# Substitutions in a minibinder against a Bacillales DUF2642 protein

The target was a DUF2642 domain-containing protein from Bacillales: MCCFLFGRRLAAKVKALSRQVELLSRQTEHLTERVESLEDQVRTGLIIIPELIEYFGARIGQRVRVGTTFVTLEGVVLATADDGVQLREASGDLVLIPFTNITSVQ

The starting design was a 93-residue minibinder: SHNHLFGGKPPVKAKPGGRFIFRFPNFDALSKEELNEYFKVFAREFRGIDLSDKQAAEFARQSRALVKEIKASPDSSREIAERVRRILRRAAQ

Modelled complex:
């Protein structure tokens, strides 16, 4: 008699717990994305550098040589954002360089 | 002199831990196998993620779509980093 009622209550509890686990999993993913976004923000340096905006803005369509902390890059300036520059390399590659990574320009 | 745009001060050198310069290849110049290898390396350098061939192909496909959007409306470096991260996570599922 009571075994049927316990089975239905247990199944309902399992379903509720499964939904709670799924919700917590989605919240964990969201928090992970927020942490990674903040880490990118720190690492890209959301610093507006007006001198670099002016430098590259005056050189759209021109070839530039950009020294960075990791590598020297050369390409044609396609666009300037507030925090970085977009180049097209001779290979046709699109390269996006945050201003905070730039150590020299030529 | 071009080297003095920062008032003669170099930026603080970034510590090891990843590259923040995003390079997207000329998709028409590379074979599917070359694109897969390129994006496997990209994922490893960007977030330390090892992609299978199928996952790398998906990442490359979504990155191609992203590059088309960037050409139409340039985004900030931060926004592009966030979109690349989301594309990579989706491809790696």
């Amino acid at each position: 008699m009571c075994c049927f009622l316990f089975g239905r209550r247990l199944a309902a509890k399992v379903k509720a717990l499964s939904r709670q686990v799924e919700l917590l999993s989605r919240q964990t993913e969201h928090l992970t994305e927020r942490v990674e976004s903040l880490e990118d923000q720190v690492r890209t340096g959301l610093i507006i550098i007006p001198e670099l905006i002016e430098y590259f803005g005056a050189r759209i369509g021109q070839r530039v040589r950009v020294g960075t902390t990791f590598v020297t890059l050369e390409g044609v300036v396609l666009a300037t954002a507030d925090d970085g520059v977009q180049l097209r390399e001779a290979s046709g590659d699109l390269v996006l360089i945050p201003f905070t990574n730039i150590t020299s320009v030529q | 002199s071009h080297n003095h745009l920062f008032g003669g001060k170099p930026p603080v050198k970034a510590k090891p831990g990843g590259r923040f310069i995003f390079r997207f290849p000329n998709f028409d110049a590379l074979s599917k196998e070359e694109l897969n290898e390129y994006f496997k390396v990209f994922a490893r350098e960007f977030r330390g993620i090892d992609l299978s061939d199928k996952q790398a192909a998906e990442f490359a496909r979504q990155s191609r779509a992203l590059v088309k959007e960037i050409k139409a409306s340039p985004d900030s470096s931060r926004e592009i980093a966030e979109r690349v991260r989301r594309i990579l996570r989706r491809a790696a599922q």

The site centred on an exposed strand of the target, where Leu94 and Leu96 paired, backbone to backbone, with binder Phe24 and Phe22. The binder loop leading into this pairing lay against target Thr68 and Leu73. The binder's second helix reached target Leu94, and its third ran from target Pro98 and Asp83 toward an acidic helical face carrying Glu36 and Asp40. All structures and binding effects described here were computed, and would need confirming by experiment.

1. N26L changed a loop residue just past the binder's strand, where Asn26 rested on target Gly92 and made a backbone hydrogen bond to Asp93. The variant came out far behind the starting design in the prediction. It could not be placed reliably on the target, so there were no new contacts to interpret. Possibly the loop needed a polar side chain, or a turn geometry that asparagine adopts more readily than leucine.

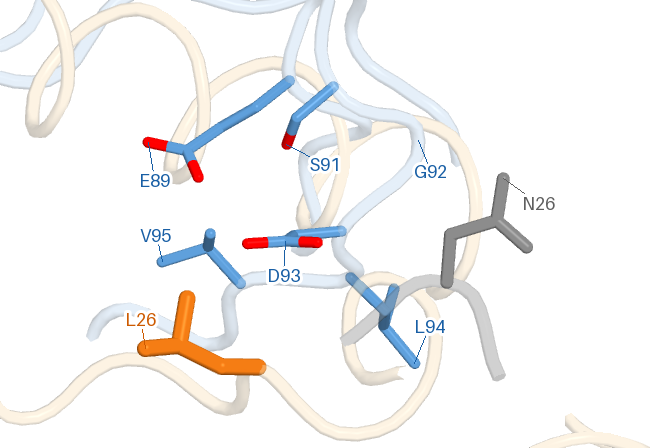
N26L is overlaid on the earlier design's pose near target Gly92 and Asp93, with the old side chain gray, the new one orange and target residues blue. These views use one predicted model apiece and draw its polar contacts as dashes; a bond that most other predictions lack is treated as absent in the text.

2. I21V removed one carbon from binder Ile21, which sat against target Thr68 and Leu73. This variant was predicted to bind much more weakly, and the starting design remained the current lead. No dependable bound arrangement emerged. Since valine keeps the branching and hydrophobicity of isoleucine, the likely problem was insufficient reach into this patch.

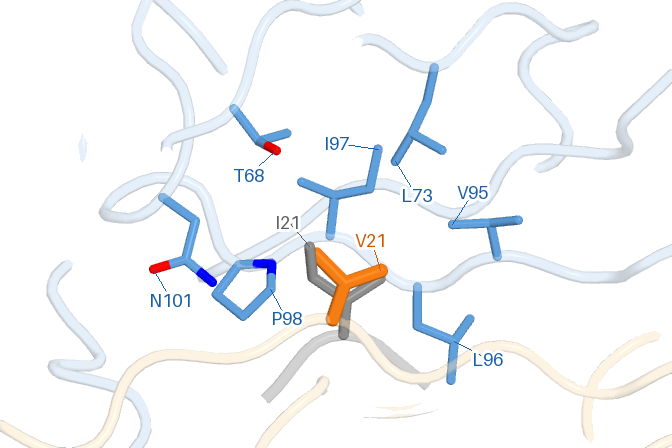
I21V is shown among target Thr68, Leu73, Ile97 and Asn101.

3. P74I altered the loop between the binder's second and third helices, where Pro74 touched target Ala79. The result was expected to be a far weaker binder, so proline stayed. The modelled complex was too uncertain to show why, but the proline ring may have restrained the loop and helped position the flanking helices.

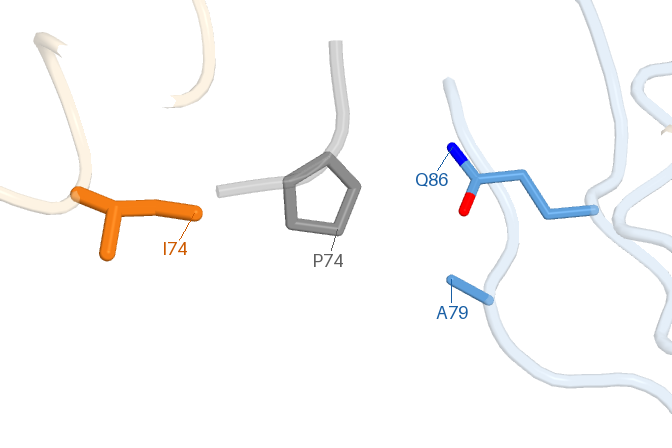
P74I is superimposed on the earlier design's pose beside target Ala79 and Gln86.

4. R78K exchanged one positive side chain for another in the binder's third helix. Arg78 lay against target Gln41 and Leu46 and made a backbone hydrogen bond to Asp83. The prediction put the variant far behind, and it was dropped. Its placement on the target was unresolved. Charge alone was apparently insufficient, and arginine's greater length or flat guanidinium group may have mattered.

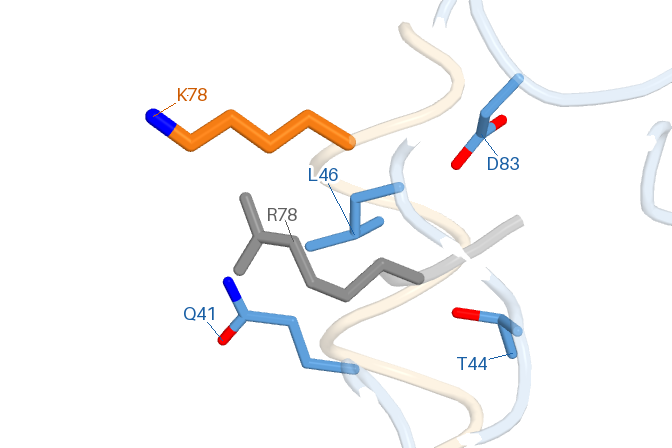
R78K is laid onto the earlier design's pose with target Gln41, Thr44, Leu46 and Asp83.

5. S77F put an aromatic ring near the start of the same helix, where Ser77 touched target Pro98 and hydrogen-bonded to Asp83 through both side chain and backbone. The variant was predicted to bind much more tightly and became the current lead. Phe77 kept the backbone bond and packed against target Thr44, Leu96 and Pro98. Elsewhere, salt bridges formed from binder Lys9 to target Glu89 and from binder Arg23 to target Asp93. Covering the largely nonpolar patch probably more than repaid the loss of the serine hydroxyl's bond.

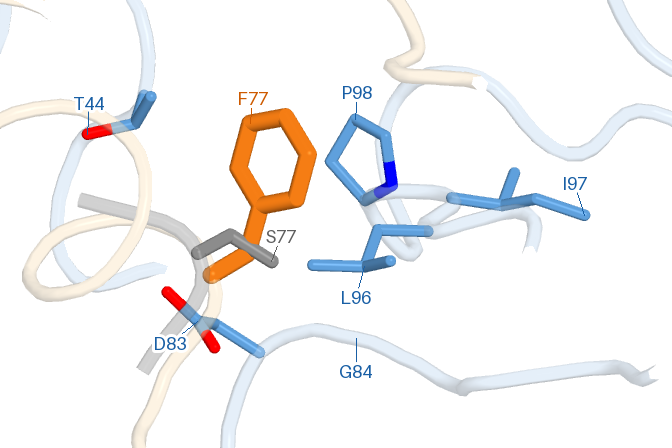
S77F is shown with target Thr44, Asp83, Leu96 and Pro98.

6. K13Y changed the binder's long N-terminal loop, where Lys13 leaned on target Phe70. It came out ahead in the prediction and was carried forward with S77F. Tyr13 contacted target Val71 as well as Phe70, suggesting that a broad ring covered this hydrophobic loop better than a flexible, charged chain.

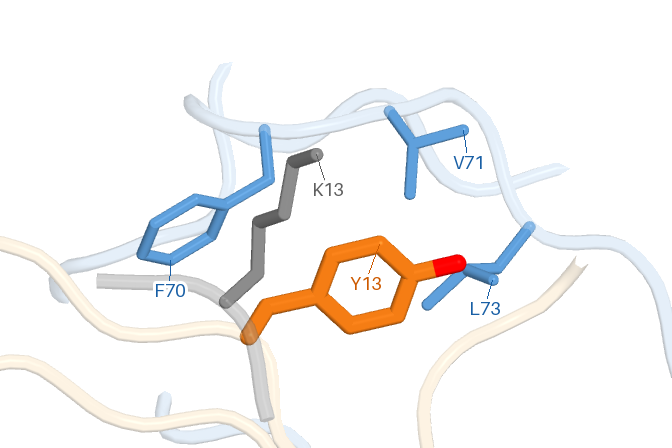
K13Y appears beside target Phe70, Val71 and Leu73.

7. N26H returned to binder Asn26, which in the current lead simply rested on target Gly92. Predicted binding was essentially unchanged, and asparagine was retained. His26 kept that contact and made a backbone hydrogen bond to target Asp93, while binder Arg47 came close to the similarly charged target Arg43. Tolerance of histidine fitted a preference for polar, turn-compatible residues, although leucine had been tried in an earlier background.

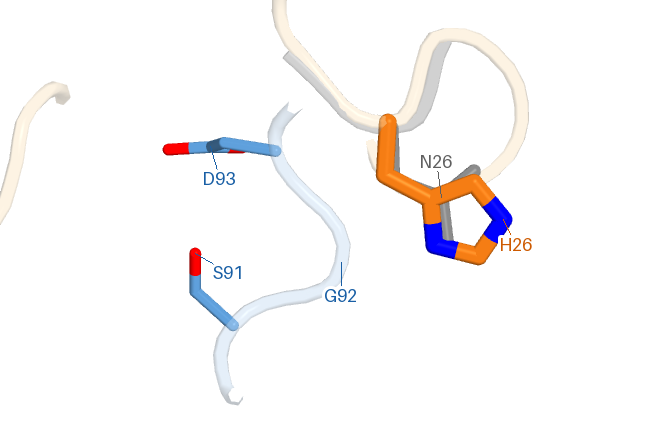
N26H is shown next to target Ser91, Gly92 and Asp93.

8. D75N neutralised binder Asp75, a loop residue that only grazed target Ala81 and Gln86. The variant came out level in the prediction and was not kept. Asn75 stayed just as peripheral, so the charge here probably contributed little.

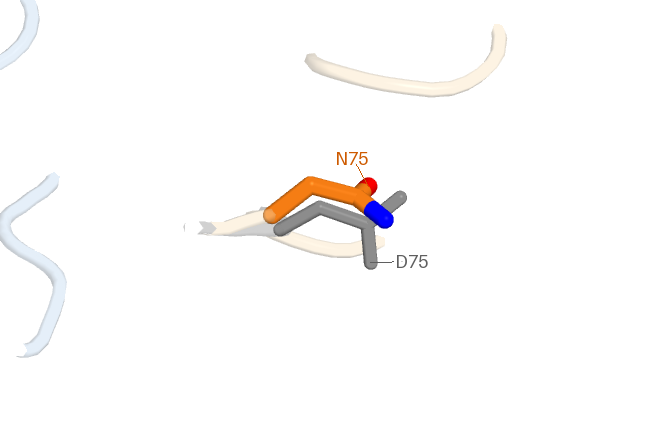
D75N is shown with no target residue near enough to be drawn.

9. F20P replaced binder Phe20, in the loop before the strand, which in the current lead made a backbone hydrogen bond to target Asn101. This variant was expected to be a stronger binder and took over as the current lead. Pro20 only brushed target Pro98 and Asn101, and the backbone bond to Asn101 now came from binder Arg19. With so little direct contact from proline, a plausible explanation was that removing the bulky ring let the loop settle better.

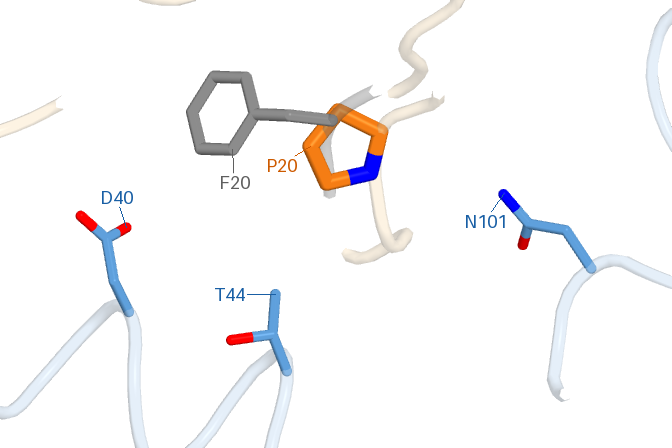
F20P is drawn with target Asp40, Thr44 and Asn101.

10. R19Y changed the neighbouring binder Arg19, which lay on target Thr44 and Pro98 while making its backbone bond to Asn101. The prediction showed no appreciable difference, so arginine stayed. Tyr19 retained the bond, shifted onto target Gly45, Leu46 and Thr100, and hydrogen-bonded to the Gly45 backbone. Binder Phe77 also reached Leu46. The new contacts seemed to be worth about as much as those they replaced.

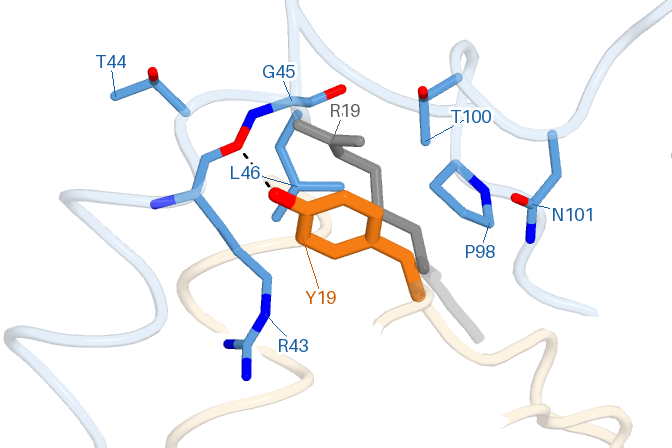
R19Y is shown among target Thr44, Gly45, Leu46, Pro98, Thr100 and Asn101.

11. Y13R put a positive side chain in place of binder Tyr13, which covered target Phe70 and Val71. The variant was predicted to bind more weakly and was set aside. Arg13 held only Phe70, and binder Ile21 lost its contact with target Leu73. Lysine and arginine had now both fallen short of tyrosine, supporting the idea that this patch preferred an aromatic partner.

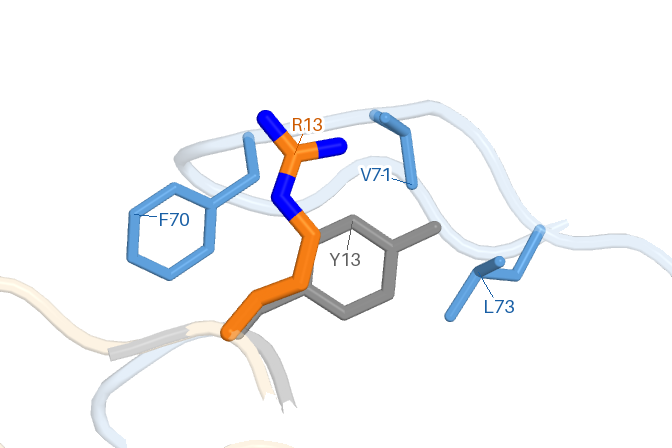
Y13R is drawn against target Phe70, Val71 and Leu73.

12. R19P introduced a constrained residue at binder Arg19, which touched target Thr44 and Pro98 and bonded through its backbone to Asn101. Expected binding was about the same, leaving the current lead in place. Pro19 preserved those interactions and added target Leu46 and Thr100, and binder Phe77 again met Leu46. That arginine, tyrosine and proline performed alike suggested their shared backbone bond mattered more than the side chain.

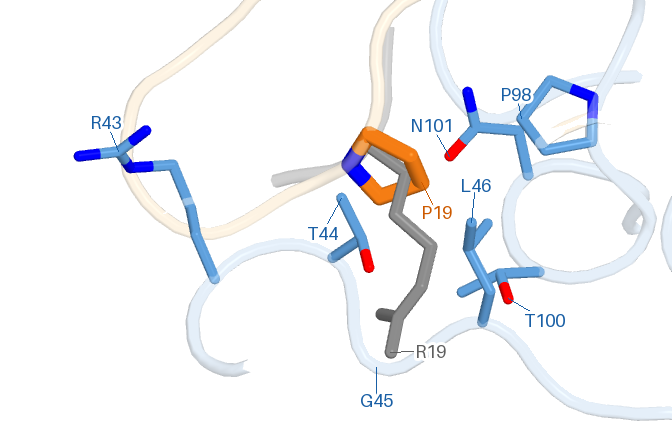
R19P appears with target Thr44, Leu46, Pro98, Thr100 and Asn101.

13. P25K replaced binder Pro25, immediately after the strand, which made only glancing contact with target Asp93. It fell far behind in the prediction and was discarded. Lys25 scarcely engaged Asp93 either, despite the opposite charge, and binder Val67 lost its packing against target Leu94. Proline's role was probably structural, holding the end of the strand in a shape that also let the second helix meet the target.

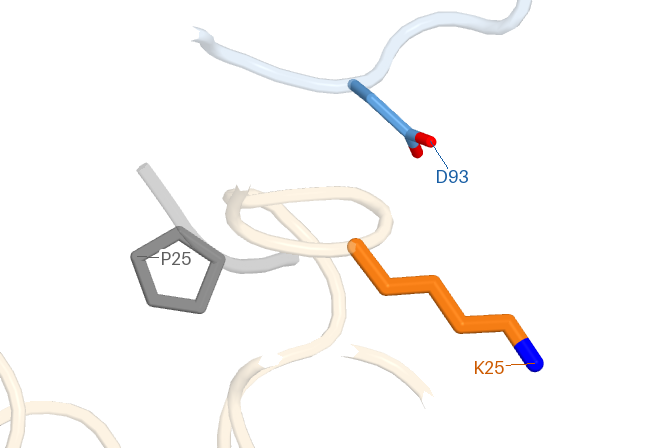
P25K is shown near target Asp93, with the old binder laid onto the new pose.

14. P20A removed the ring of binder Pro20, which lightly touched target Pro98 and Asn101. The prediction did not separate this variant from the current lead, and proline was kept. Ala20 skimmed the same residues and target Leu96. This suggested that the benefit of F20P owed more to losing phenylalanine's bulk than to gaining proline's rigidity.

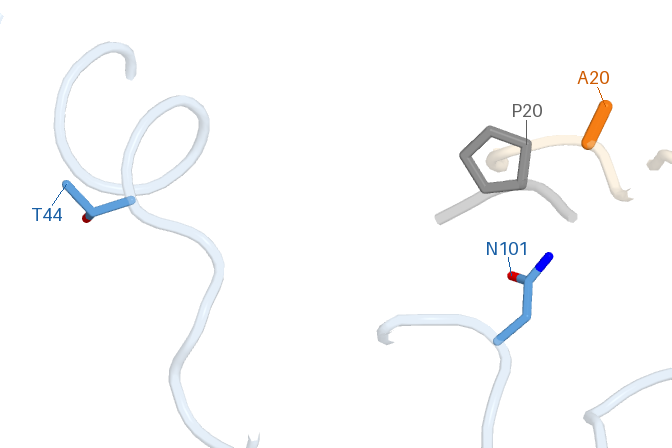
P20A is shown beside target Thr44 and Asn101.

15. F22Y added a hydroxyl to binder Phe22, whose backbone paired with target Leu96. The variant was expected to be a weaker binder and was not adopted. Tyr22 maintained the pairing and even packed against Leu96, so the contacts did not explain the loss. One possibility was that the hydroxyl sat where it had no good hydrogen-bonding partner.

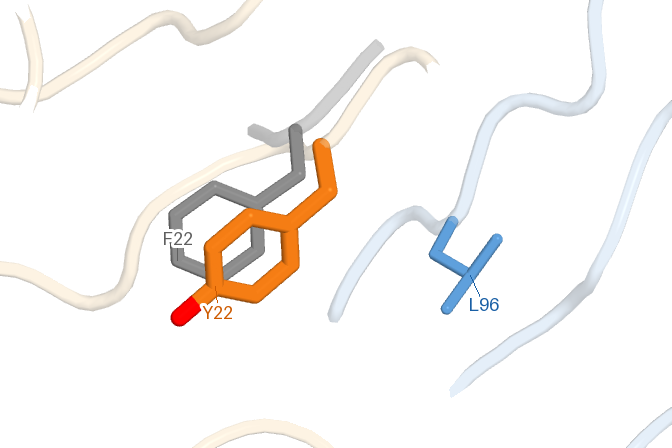
F22Y is drawn with target Leu96.

16. K71Y changed Lys71 in the binder's second helix, whose positive charge lay close to target Arg88. Predicted binding held steady, and lysine remained. Tyr71 removed the like-charge pairing and contacted target Leu78, Arg88 and Leu94, while binder Phe24 gained packing on Leu94. The contacts gave no clear reason why these apparently favourable changes brought no benefit.

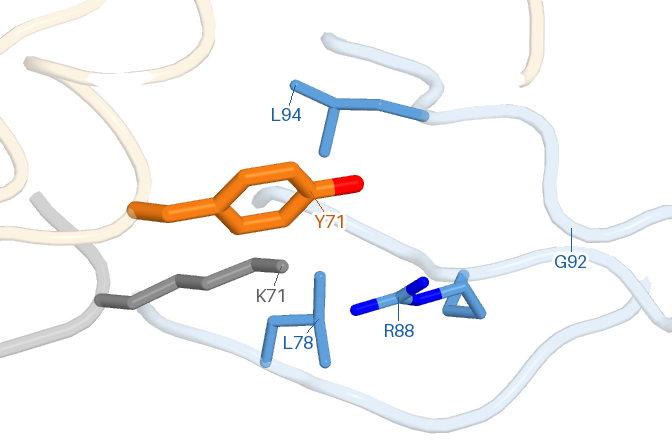
K71Y appears among target Leu78, Arg88, Gly92 and Leu94.

17. A14S added a hydroxyl to binder Ala14, a loop residue at the fringe of target Phe70. It came out even with the current lead in the prediction and was not carried forward. Ser14 was equally marginal to the interface, which probably explained why either small residue served.

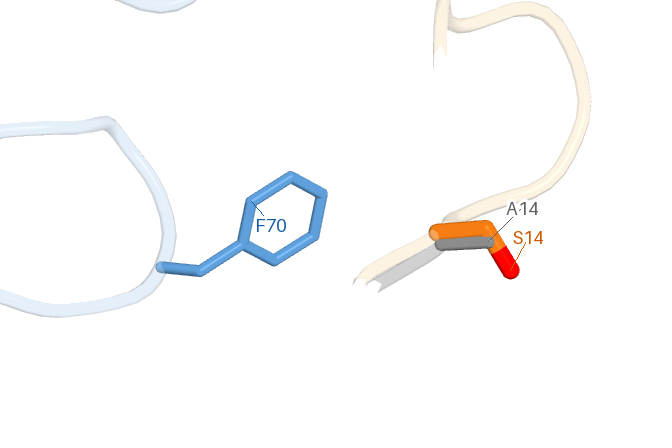
A14S is shown beside target Phe70.

The best design overall was K13Y+F20P+S77F, which had a confidently modelled interface and was predicted to bind much more tightly than the start. Its sequence was: SHNHLFGGKPPVYAKPGGRPIFRFPNFDALSKEELNEYFKVFAREFRGIDLSDKQAAEFARQSRALVKEIKASPDSFREIAERVRRILRRAAQ

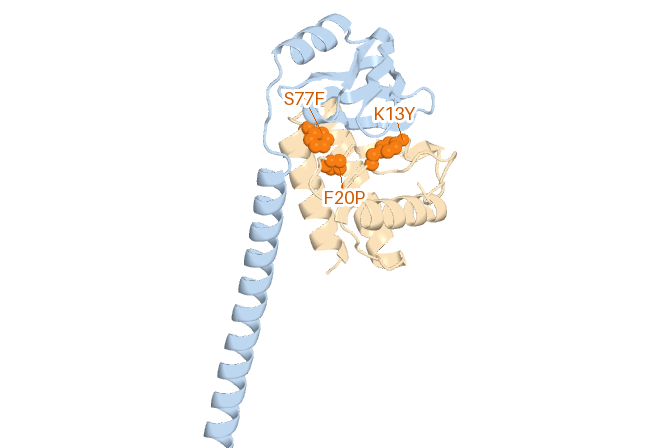
The whole final complex is shown with the target pale blue, the binder pale orange and the side chains of K13Y+F20P+S77F as orange spheres.

Taken together, the predictions favoured a binder that paired a short strand, through Phe22 and Phe24, with target Leu96 and Leu94 and covered the hydrophobic surfaces around it. Aromatic side chains did best at binder position 77, over target Leu96 and Pro98, and at position 13, over target Phe70 and Val71. Binder Ile21 supplied aliphatic packing against target Thr68, Phe70, Leu73 and Ile97, while binder Lys9 and Arg23 complemented the acidic patch at target Glu89 and Asp93.

In the binder's loops, the predictions favoured a compact residue at 20, asparagine or histidine at 26, and keeping the prolines at 25 and 74. Positions 14, 19, 71 and 75 accepted the substitutions tried, with no predicted gain even where contacts were added. The choices to avoid were a long positive side chain at 13, leucine at 26, and the seemingly conservative I21V, F22Y and R78K, each of which was predicted to weaken binding.